# Reading a Nanobody Interface on an HxlR-Type Domain

An arginine on a strand of the target sits close to a glutamate, so a binder meets positive and negative charge almost side by side. Around this pair lie greasy helix residues and a polar loop. Any side chain arriving here has to suit its immediate neighbors.

The target is an HTH hxlR-type domain-containing protein from Pseudomonadota; the HxlR family consists of DNA-binding transcriptional regulators. The binder is a nanobody, numbered sequentially along the chain shown. Both the structures and the verdicts on binding are computed from models of the two partners together; nothing here is measured.

Target sequence: MKDDLAAHCPIARSLLCVGDSWSILILRDAFLGLTRFDQFRKSLGIAPTMLTSRLATLTEEGLLEKRRYMERPPRDEYVLTPAGQDFLPVLIMLNAWGTKHRAGGDLTRYVDTETGKSIVPIAVDLETGARIGTRPIRTIDGKSGVAFAPPRADVLS

Starting binder sequence: QVQLQESGGGLVQAGGSLRLSCAASGRTISEFTVGWFRQAPGKEREFVAAVEWTRGSTYYADSVKGRFTISRDNAKNTVFLQMNSLKPEDTAVYYCAGGYGLIIQVPEEYYSYWGKGTQVTVSS

Predicted complex (target, then binder):
Amino acid sequence: MKDDLAAHCPIARSLLCVGDSWSILILRDAFLGLTRFDQFRKSLGIAPTMLTSRLATLTEEGLLEKRRYMERPPRDEYVLTPAGQDFLPVLIMLNAWGTKHRAGGDLTRYVDTETGKSIVPIAVDLETGARIGTRPIRTIDGKSGVAFAPPRADVLS
Amino acid sequence: QVQLQESGGGLVQAGGSLRLSCAASGRTISEFTVGWFRQAPGKEREFVAAVEWTRGSTYYADSVKGRFTISRDNAKNTVFLQMNSLKPEDTAVYYCAGGYGLIIQVPEEYYSYWGKGTQVTVSS
Repeated sequence: MKDDLAAHCPIARSLLCVGDSWSILILRDAFLGLTRFDQFRKSLGIAPTMLTSRLATLTEEGLLEKRRYMERPPRDEYVLTPAGQDFLPVLIMLNAWGTKHRAGGDLTRYVDTETGKSIVPIAVDLETGARIGTRPIRTIDGKSGVAFAPPRADVLS
Repeated sequence: QVQLQESGGGLVQAGGSLRLSCAASGRTISEFTVGWFRQAPGKEREFVAAVEWTRGSTYYADSVKGRFTISRDNAKNTVFLQMNSLKPEDTAVYYCAGGYGLIIQVPEEYYSYWGKGTQVTVSS
């Protein structure tokens, strides 16, 4: 990923935290209530060295918090922070996208406990109330507000 | 560290009521999901009710729905289980359990902290 993208792109920054094969799955399990290394390892079938690395990154990036829950012997748990908790809507939208575009077999459903029905998530703009994708969208460059001239159409590669 | 203490168990006649309390220490009760489980003699521990930590949404096992009410009092750092219209089959040790998940789960494996239990006995 270009350094310029990471410097000014919140998506690129997010992928540094959750852009691997395991980090979102660890967060999924944390939303379900798993907190301990052995719980994550058994749930995911992830190699212990990889799990150690991903938990450390998620903790360093402030999505999980490491807490001591037993002193004798010392034992730790990993609990969602407010920033980690805010990932829940992203997870539910990712599940909905995957259900639609990566279908097959009996898939996990997220269910509203009151209605008993599968959650069908939508994204809306707070200001307009409109579903994302139904009103015009443009981007604004994050660098000092100055847009770089686009490359000329002569592409050498 | 989180500690959970149940109270309010006892002996009651069928059709009666009891109110169980689950007091938390070491953490604010609104920071985690609280569930009630019960274990009757010779049976596996089963889910009774839970209250979600973020919005206070509730979920009940079918066997207690309409008779039991779970509620949370943040000022007292306590979760309550109001048990009405009690039946002999409600006789069990009732356990309070705390979980850090944002999604209510029925299996007990998703709950990290447990009380020692309180006996409820319903006589006919």

The charged pair is R67 and E77 of the target. The greasy surface includes F31, L32 and L88, and the polar loop includes T35 and R36. Each candidate below changes the parent sequence, meaning the best design so far. The starting binder has no reliably modeled placement on the target, so its own contacts cannot be read.

## 1. Y100→E

Position 100 lies in CDR3, the longest loop of this binder. The mutation replaces a large aromatic side chain with a negatively charged one, and the old contacts are unknown.

Against the target, the Y100→E variant is predicted to perform better than the parent sequence, and it becomes the new parent. In the model, E100 forms a salt bridge with target R67 and packs against T35 and V79, though it also sits near the like-charged E77. The likely reason for the gain is the attraction between opposite charges at R67.

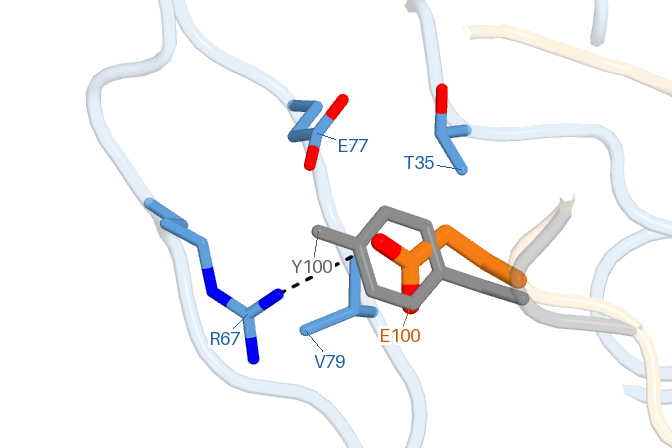
Close-up of Y100→E, with the old side chain in gray, the new one in orange, and target residues T35, R67, E77 and V79 in blue. The close-ups each come from a single predicted structure, whose polar contacts are dashed; only those that persist from model to model count as bonds in the text.

## 2. S112→N

Binder S112, near the end of CDR3, makes only slight contact with target G33 and T35. Asparagine is larger and carries an amide.

The way I see it, S112→N is a predicted gain for binding, and it is carried forward. N112 now hydrogen-bonds to target T35 and Q39 and packs against R36. The longer polar side chain probably reaches partners that serine does not.

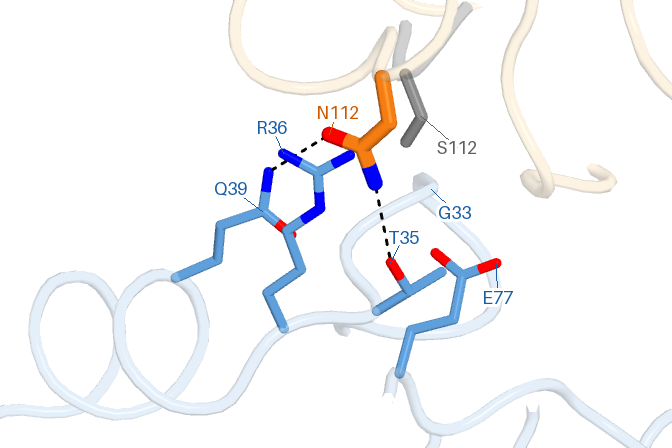
Close-up of S112→N with target residues G33, T35, R36, Q39 and E77.

## 3. N112→L

The same position changes again. N112 holds hydrogen bonds to target T35 and Q39 and rests on R36; leucine is similar in size but purely greasy.

For the binder in complex with the target, N112→L is predicted to be a strongly affinity-reducing change, so N112 stays. The model no longer places the binder with any confidence. Leucine's side chain cannot hydrogen-bond, which probably matters in this polar spot.

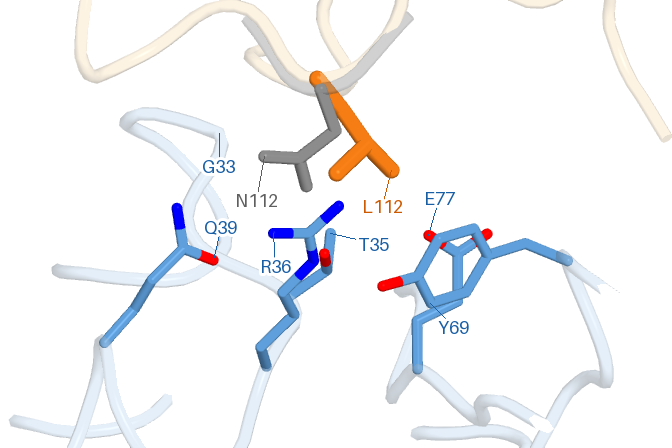
Close-up of N112→L with target residues including G33, T35, R36, Q39 and E77.

## 4. N112→D

Aspartate nearly matches asparagine in shape but swaps the neutral amide for a negative charge. The contacts at stake are again those with target T35, Q39 and R36.

In terms of binding, N112→D is predicted to be a large step backward from the parent sequence, which is kept. No dependable placement emerges, so there are no new contacts to explain the loss. One might expect a negative charge to suit target R36, yet the prediction gives it no credit.

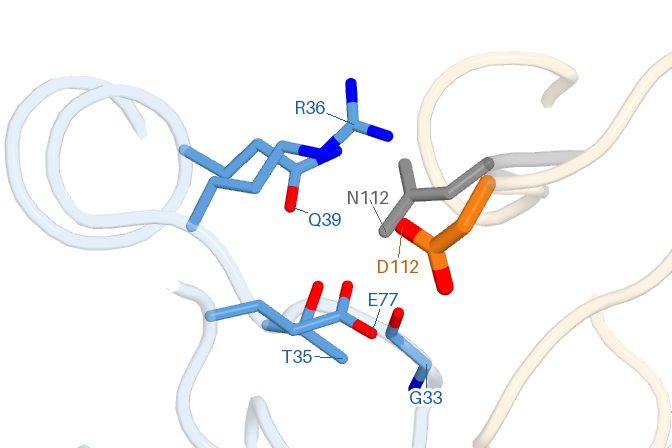
Close-up of N112→D, the variant laid onto the earlier design's pose, with target residues G33, T35, R36, Q39 and E77.

## 5. W53→R

Attention moves to CDR2, where binder W53 packs against target Q85. The mutation trades a broad aromatic ring for a flexible, positively charged chain.

Following W53→R, this binder is predicted to bind the target more tightly, and R53 joins the parent sequence. Curiously, R53 only grazes Q85, less contact than the tryptophan makes. The listed contacts do not explain the gain.

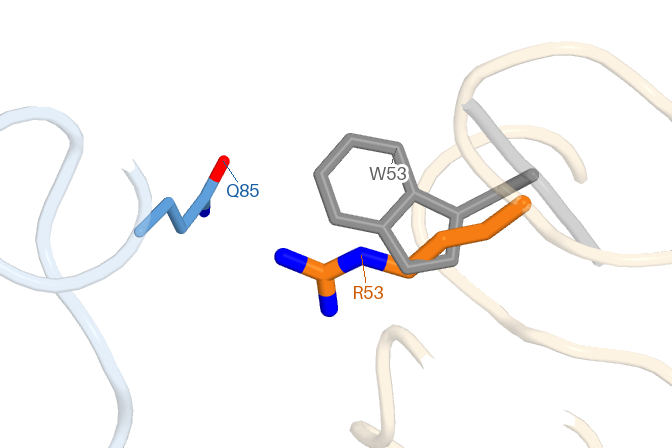
Close-up of W53→R with target residue Q85.

## 6. E100→G

Binder E100 currently bridges to target R67 and packs on T35 and V79, with E77 as an unfriendly neighbor. Glycine removes the side chain altogether.

Against the target, the E100→G variant is predicted to perform far worse than the parent sequence, so E100 remains. G100 merely brushes target A30 and G33. Elsewhere, binder R27 pairs with E77, binder E31 pairs with R67, and I103 packs on F31, but these gains do not compensate. The loss of a side chain that can engage R67 is the likely cause.

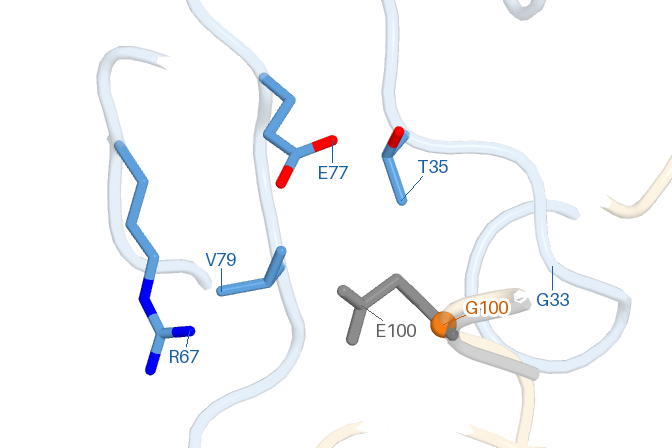
Close-up of E100→G with target residues G33, T35, R67, E77 and V79.

## 7. Y110→T

Binder Y110, in CDR3, packs against target L32 and L34. Threonine is much smaller and has no ring.

The way I see it, Y110→T is a heavy predicted loss for binding, and the parent sequence stands. T110 has only faint contact with L32, G33 and L34. It is probably too small to cover the two leucines.

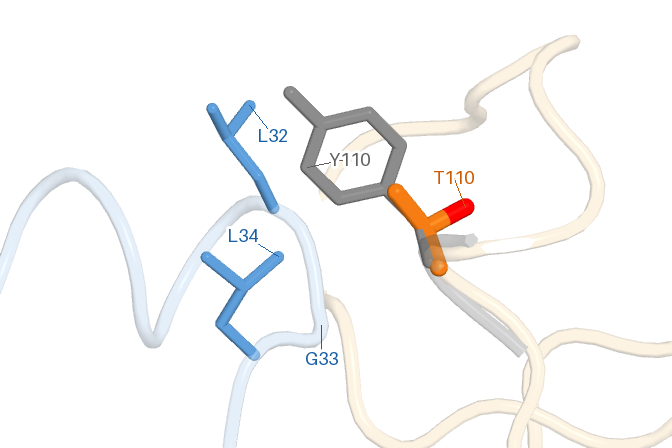
Close-up of Y110→T with target residues L32, G33 and L34.

## 8. Y110→M + Y113→L

This candidate changes two tyrosines. Y110 packs on target L32 and L34, while Y113 hydrogen-bonds to target E77. Both replacements are greasy and lack a hydroxyl.

For the binder in complex with the target, the Y110→M + Y113→L variant is predicted to be a strongly affinity-reducing change, and it is not kept. M110 still packs on both leucines, whereas L113 finds no lasting partner on the target. The lost hydrogen bond to E77 is a plausible contributor, but the pair cannot be separated here.

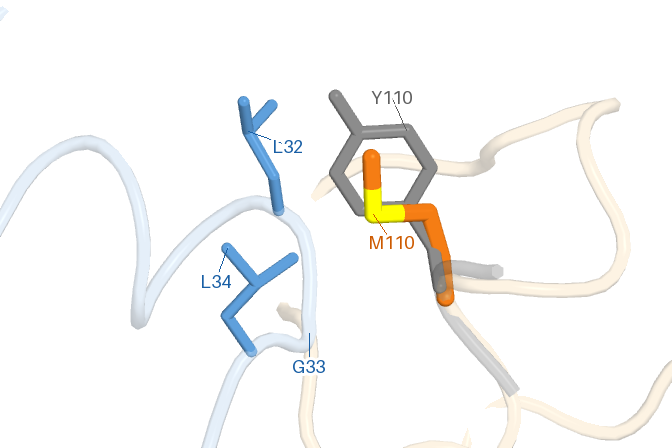
Close-up of Y110→M with target residues L32, G33 and L34.

## 9. G101→R + I103→Q

Binder G101 lightly touches target A30 through G33. Its neighbor I103 packs on target L32, L88 and Y110, and shares a backbone-to-backbone hydrogen bond with F31. The candidate brings in a bulky charge at 101 and a polar amide at 103.

In terms of binding, G101→R + I103→Q is predicted to be a large step backward from the parent sequence, which stays unchanged. The model gives no trustworthy placement. Bulk, charge or polarity against a greasy surface could each be to blame, and this candidate cannot say which.

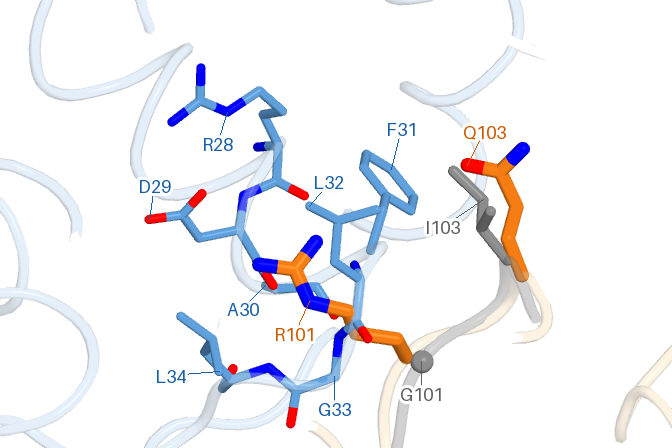
Close-up of G101→R and I103→Q, the variant laid onto the earlier design's pose, with target residues including A30, F31, L32, G33 and L34.

## 10. E100→Y + L102→I

Binder E100 has its salt bridge to target R67, its packing on T35 and V79, and its uneasy closeness to E77. L102 packs on target F31 and Q85 and forms a backbone-to-backbone hydrogen bond with F31. The mutations restore tyrosine at 100 and swap one greasy residue for another at 102.

Following E100→Y + L102→I, this binder is predicted to bind the target more tightly, and both mutations are carried forward. Y100 hydrogen-bonds to R67 and packs on T35, E77 and V79. I102 keeps its earlier contacts and adds L80 and L88, while binder E31 now pairs with R67. Removing the like charge near E77 may help, but the shares of the two mutations remain unknown.

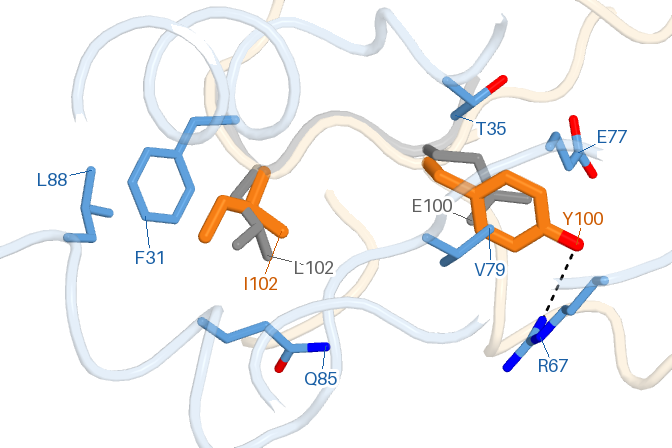
Close-up of E100→Y and L102→I with target residues F31, T35, R67, E77, V79, Q85 and L88.

## 11. T54→N

Back in CDR2, binder T54 has only a glancing contact with target Q85. Asparagine offers an amide in its place.

Against the target, the T54→N variant is predicted to perform about on par with the parent sequence, which is retained. N54 does gain a hydrogen bond to Q85. Perhaps the site is too marginal for one extra polar contact to count.

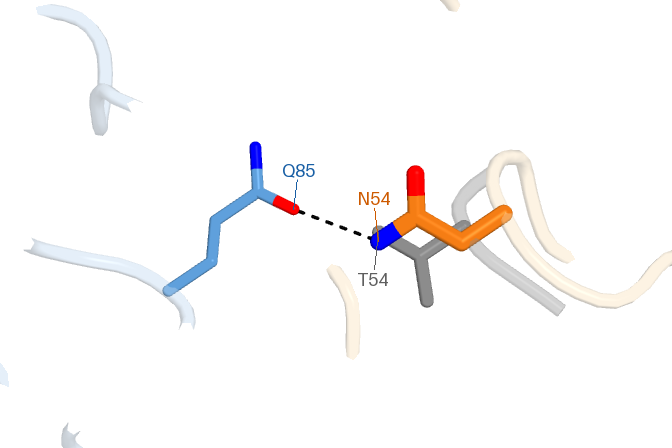
Close-up of T54→N with target residue Q85.

## 12. Y113→H

Binder Y113 hydrogen-bonds to target E77. Histidine is also aromatic and polar, but smaller.

The way I see it, Y113→H is a severe predicted loss for binding, so Y113 stays. H113 has no stable contact with the target. Binder Y100 and N112 turn to E77 instead, while Y100 loses its bond to R67, N112 its packing on R36, and E31 its salt bridge. Histidine may simply be too short to take over tyrosine's role.

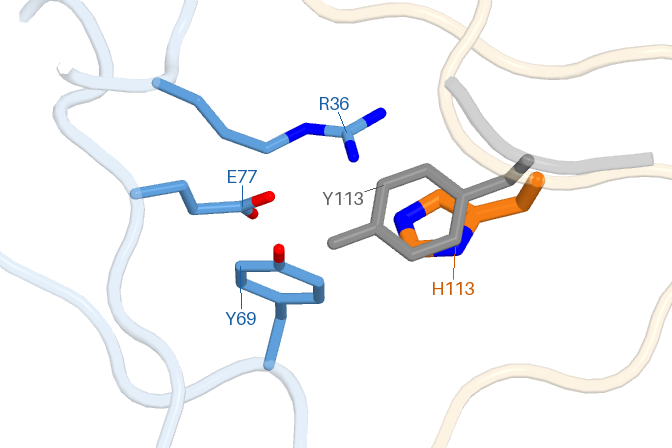
Close-up of Y113→H with target residues R36, Y69 and E77.

## 13. I103→T

Binder I103 packs on target F31, L32, L88 and Y110, besides its backbone-to-backbone hydrogen bond with F31. Threonine is similarly branched but smaller and more polar.

For the binder in complex with the target, I103→T is predicted to be a strongly affinity-reducing change, and it is set aside. T103 keeps the backbone bond but loses the packing, and several contacts elsewhere shift or vanish. The likely reason is that threonine offers too little greasy surface.

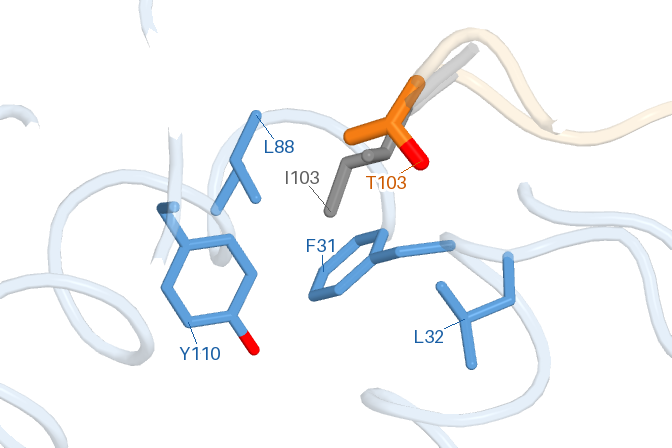
Close-up of I103→T with target residues F31, L32, L88 and Y110.

## 14. N112→W

N112 still hydrogen-bonds to target T35 and Q39 and packs on R36. Tryptophan is far larger and mostly greasy.

In terms of binding, N112→W is predicted to be a large step backward from the parent sequence, which remains in place. The binder loses its confident placement. Tryptophan's bulk probably does not fit where a compact amide does.

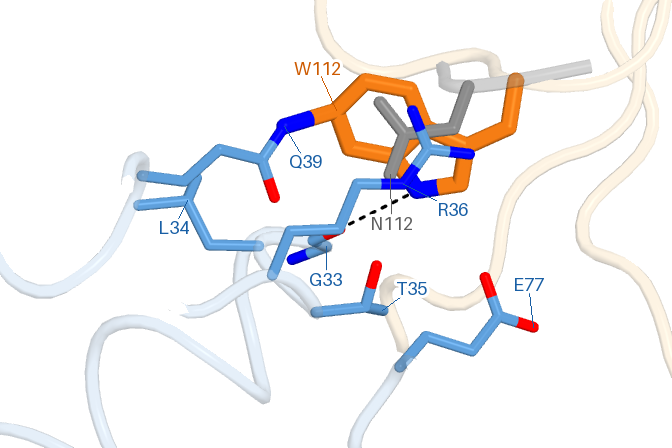
Close-up of N112→W with target residues including G33, T35, R36, Q39 and E77.

## 15. Y100→M + Y113→K

Binder Y100 packs on target T35, E77 and V79 and hydrogen-bonds to R67; Y113 hydrogen-bonds to E77. Methionine is greasy and flexible, and lysine is positively charged.

Following Y100→M + Y113→K, this binder is predicted to bind the target much less tightly, so the mutations are dropped. M100 keeps T35 and V79 but loses R67 and E77, and K113 only skims Y69. Losing both tyrosines' polar contacts probably hurts, though neither change is isolated.

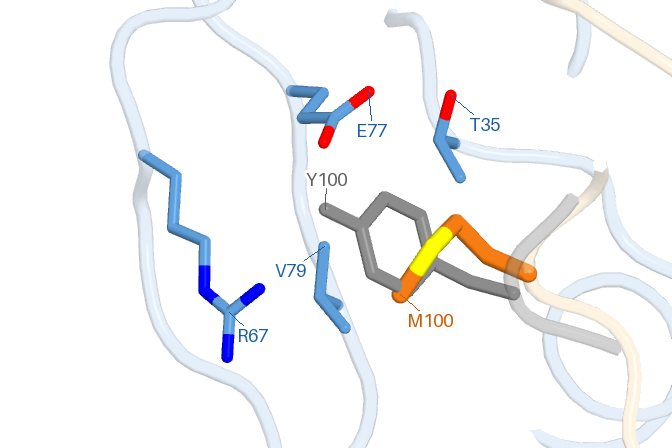
Close-up of Y100→M with target residues T35, R67, E77 and V79.

## The overall best

The parent sequence after candidate 10 is the overall best, predicted to be far better than the start. It differs from the start by W53→R, L102→I and S112→N, since position 100 has returned to tyrosine.

Final binder sequence: QVQLQESGGGLVQAGGSLRLSCAASGRTISEFTVGWFRQAPGKEREFVAAVERTRGSTYYADSVKGRFTISRDNAKNTVFLQMNSLKPEDTAVYYCAGGYGIIIQVPEEYYNYWGKGTQVTVSS

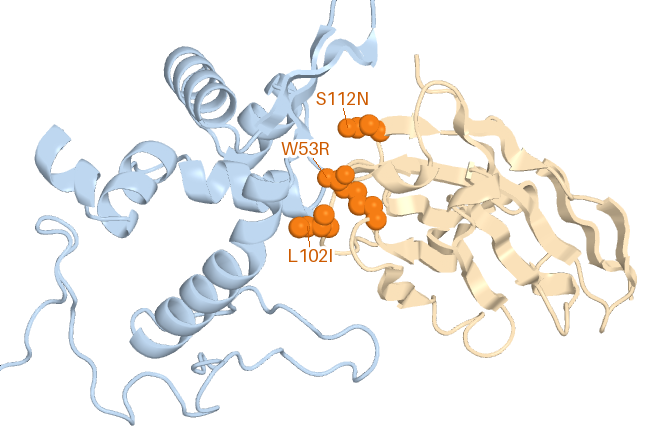
The whole final complex, with the target in pale blue, the binder in pale orange, and the side chains that differ from the start as orange spheres.

## What this target wants from a binder

The predictions favor a CDR3 that carries most of the interface. Position 100 needs a side chain that reaches target R67: glutamate and tyrosine both serve, while glycine fails. The choice between those two stays open, because tyrosine's return came with L102→I.

Positions 102 and 103 suit greasy residues against F31 and L88. Threonine at 103 is clearly disfavored, and glutamine fares badly alongside G101→R. Position 110 wants a broad side chain over L32 and L34; threonine is too small, and methionine is untested on its own.

Position 112 favors asparagine over serine, leucine, aspartate and tryptophan, which points to a compact, neutral amide beside T35, Q39 and R36. Position 113 favors tyrosine, bonded to E77; histidine loses that contact, as do leucine and lysine in their paired candidates.

CDR2 near Q85 looks more forgiving: arginine at 53 helps for unclear reasons, and asparagine at 54 changes little. Above all, the predictions advise against giving up the contacts with R67 and E77, shrinking the greasy side chains, or putting charge or bulk at position 112.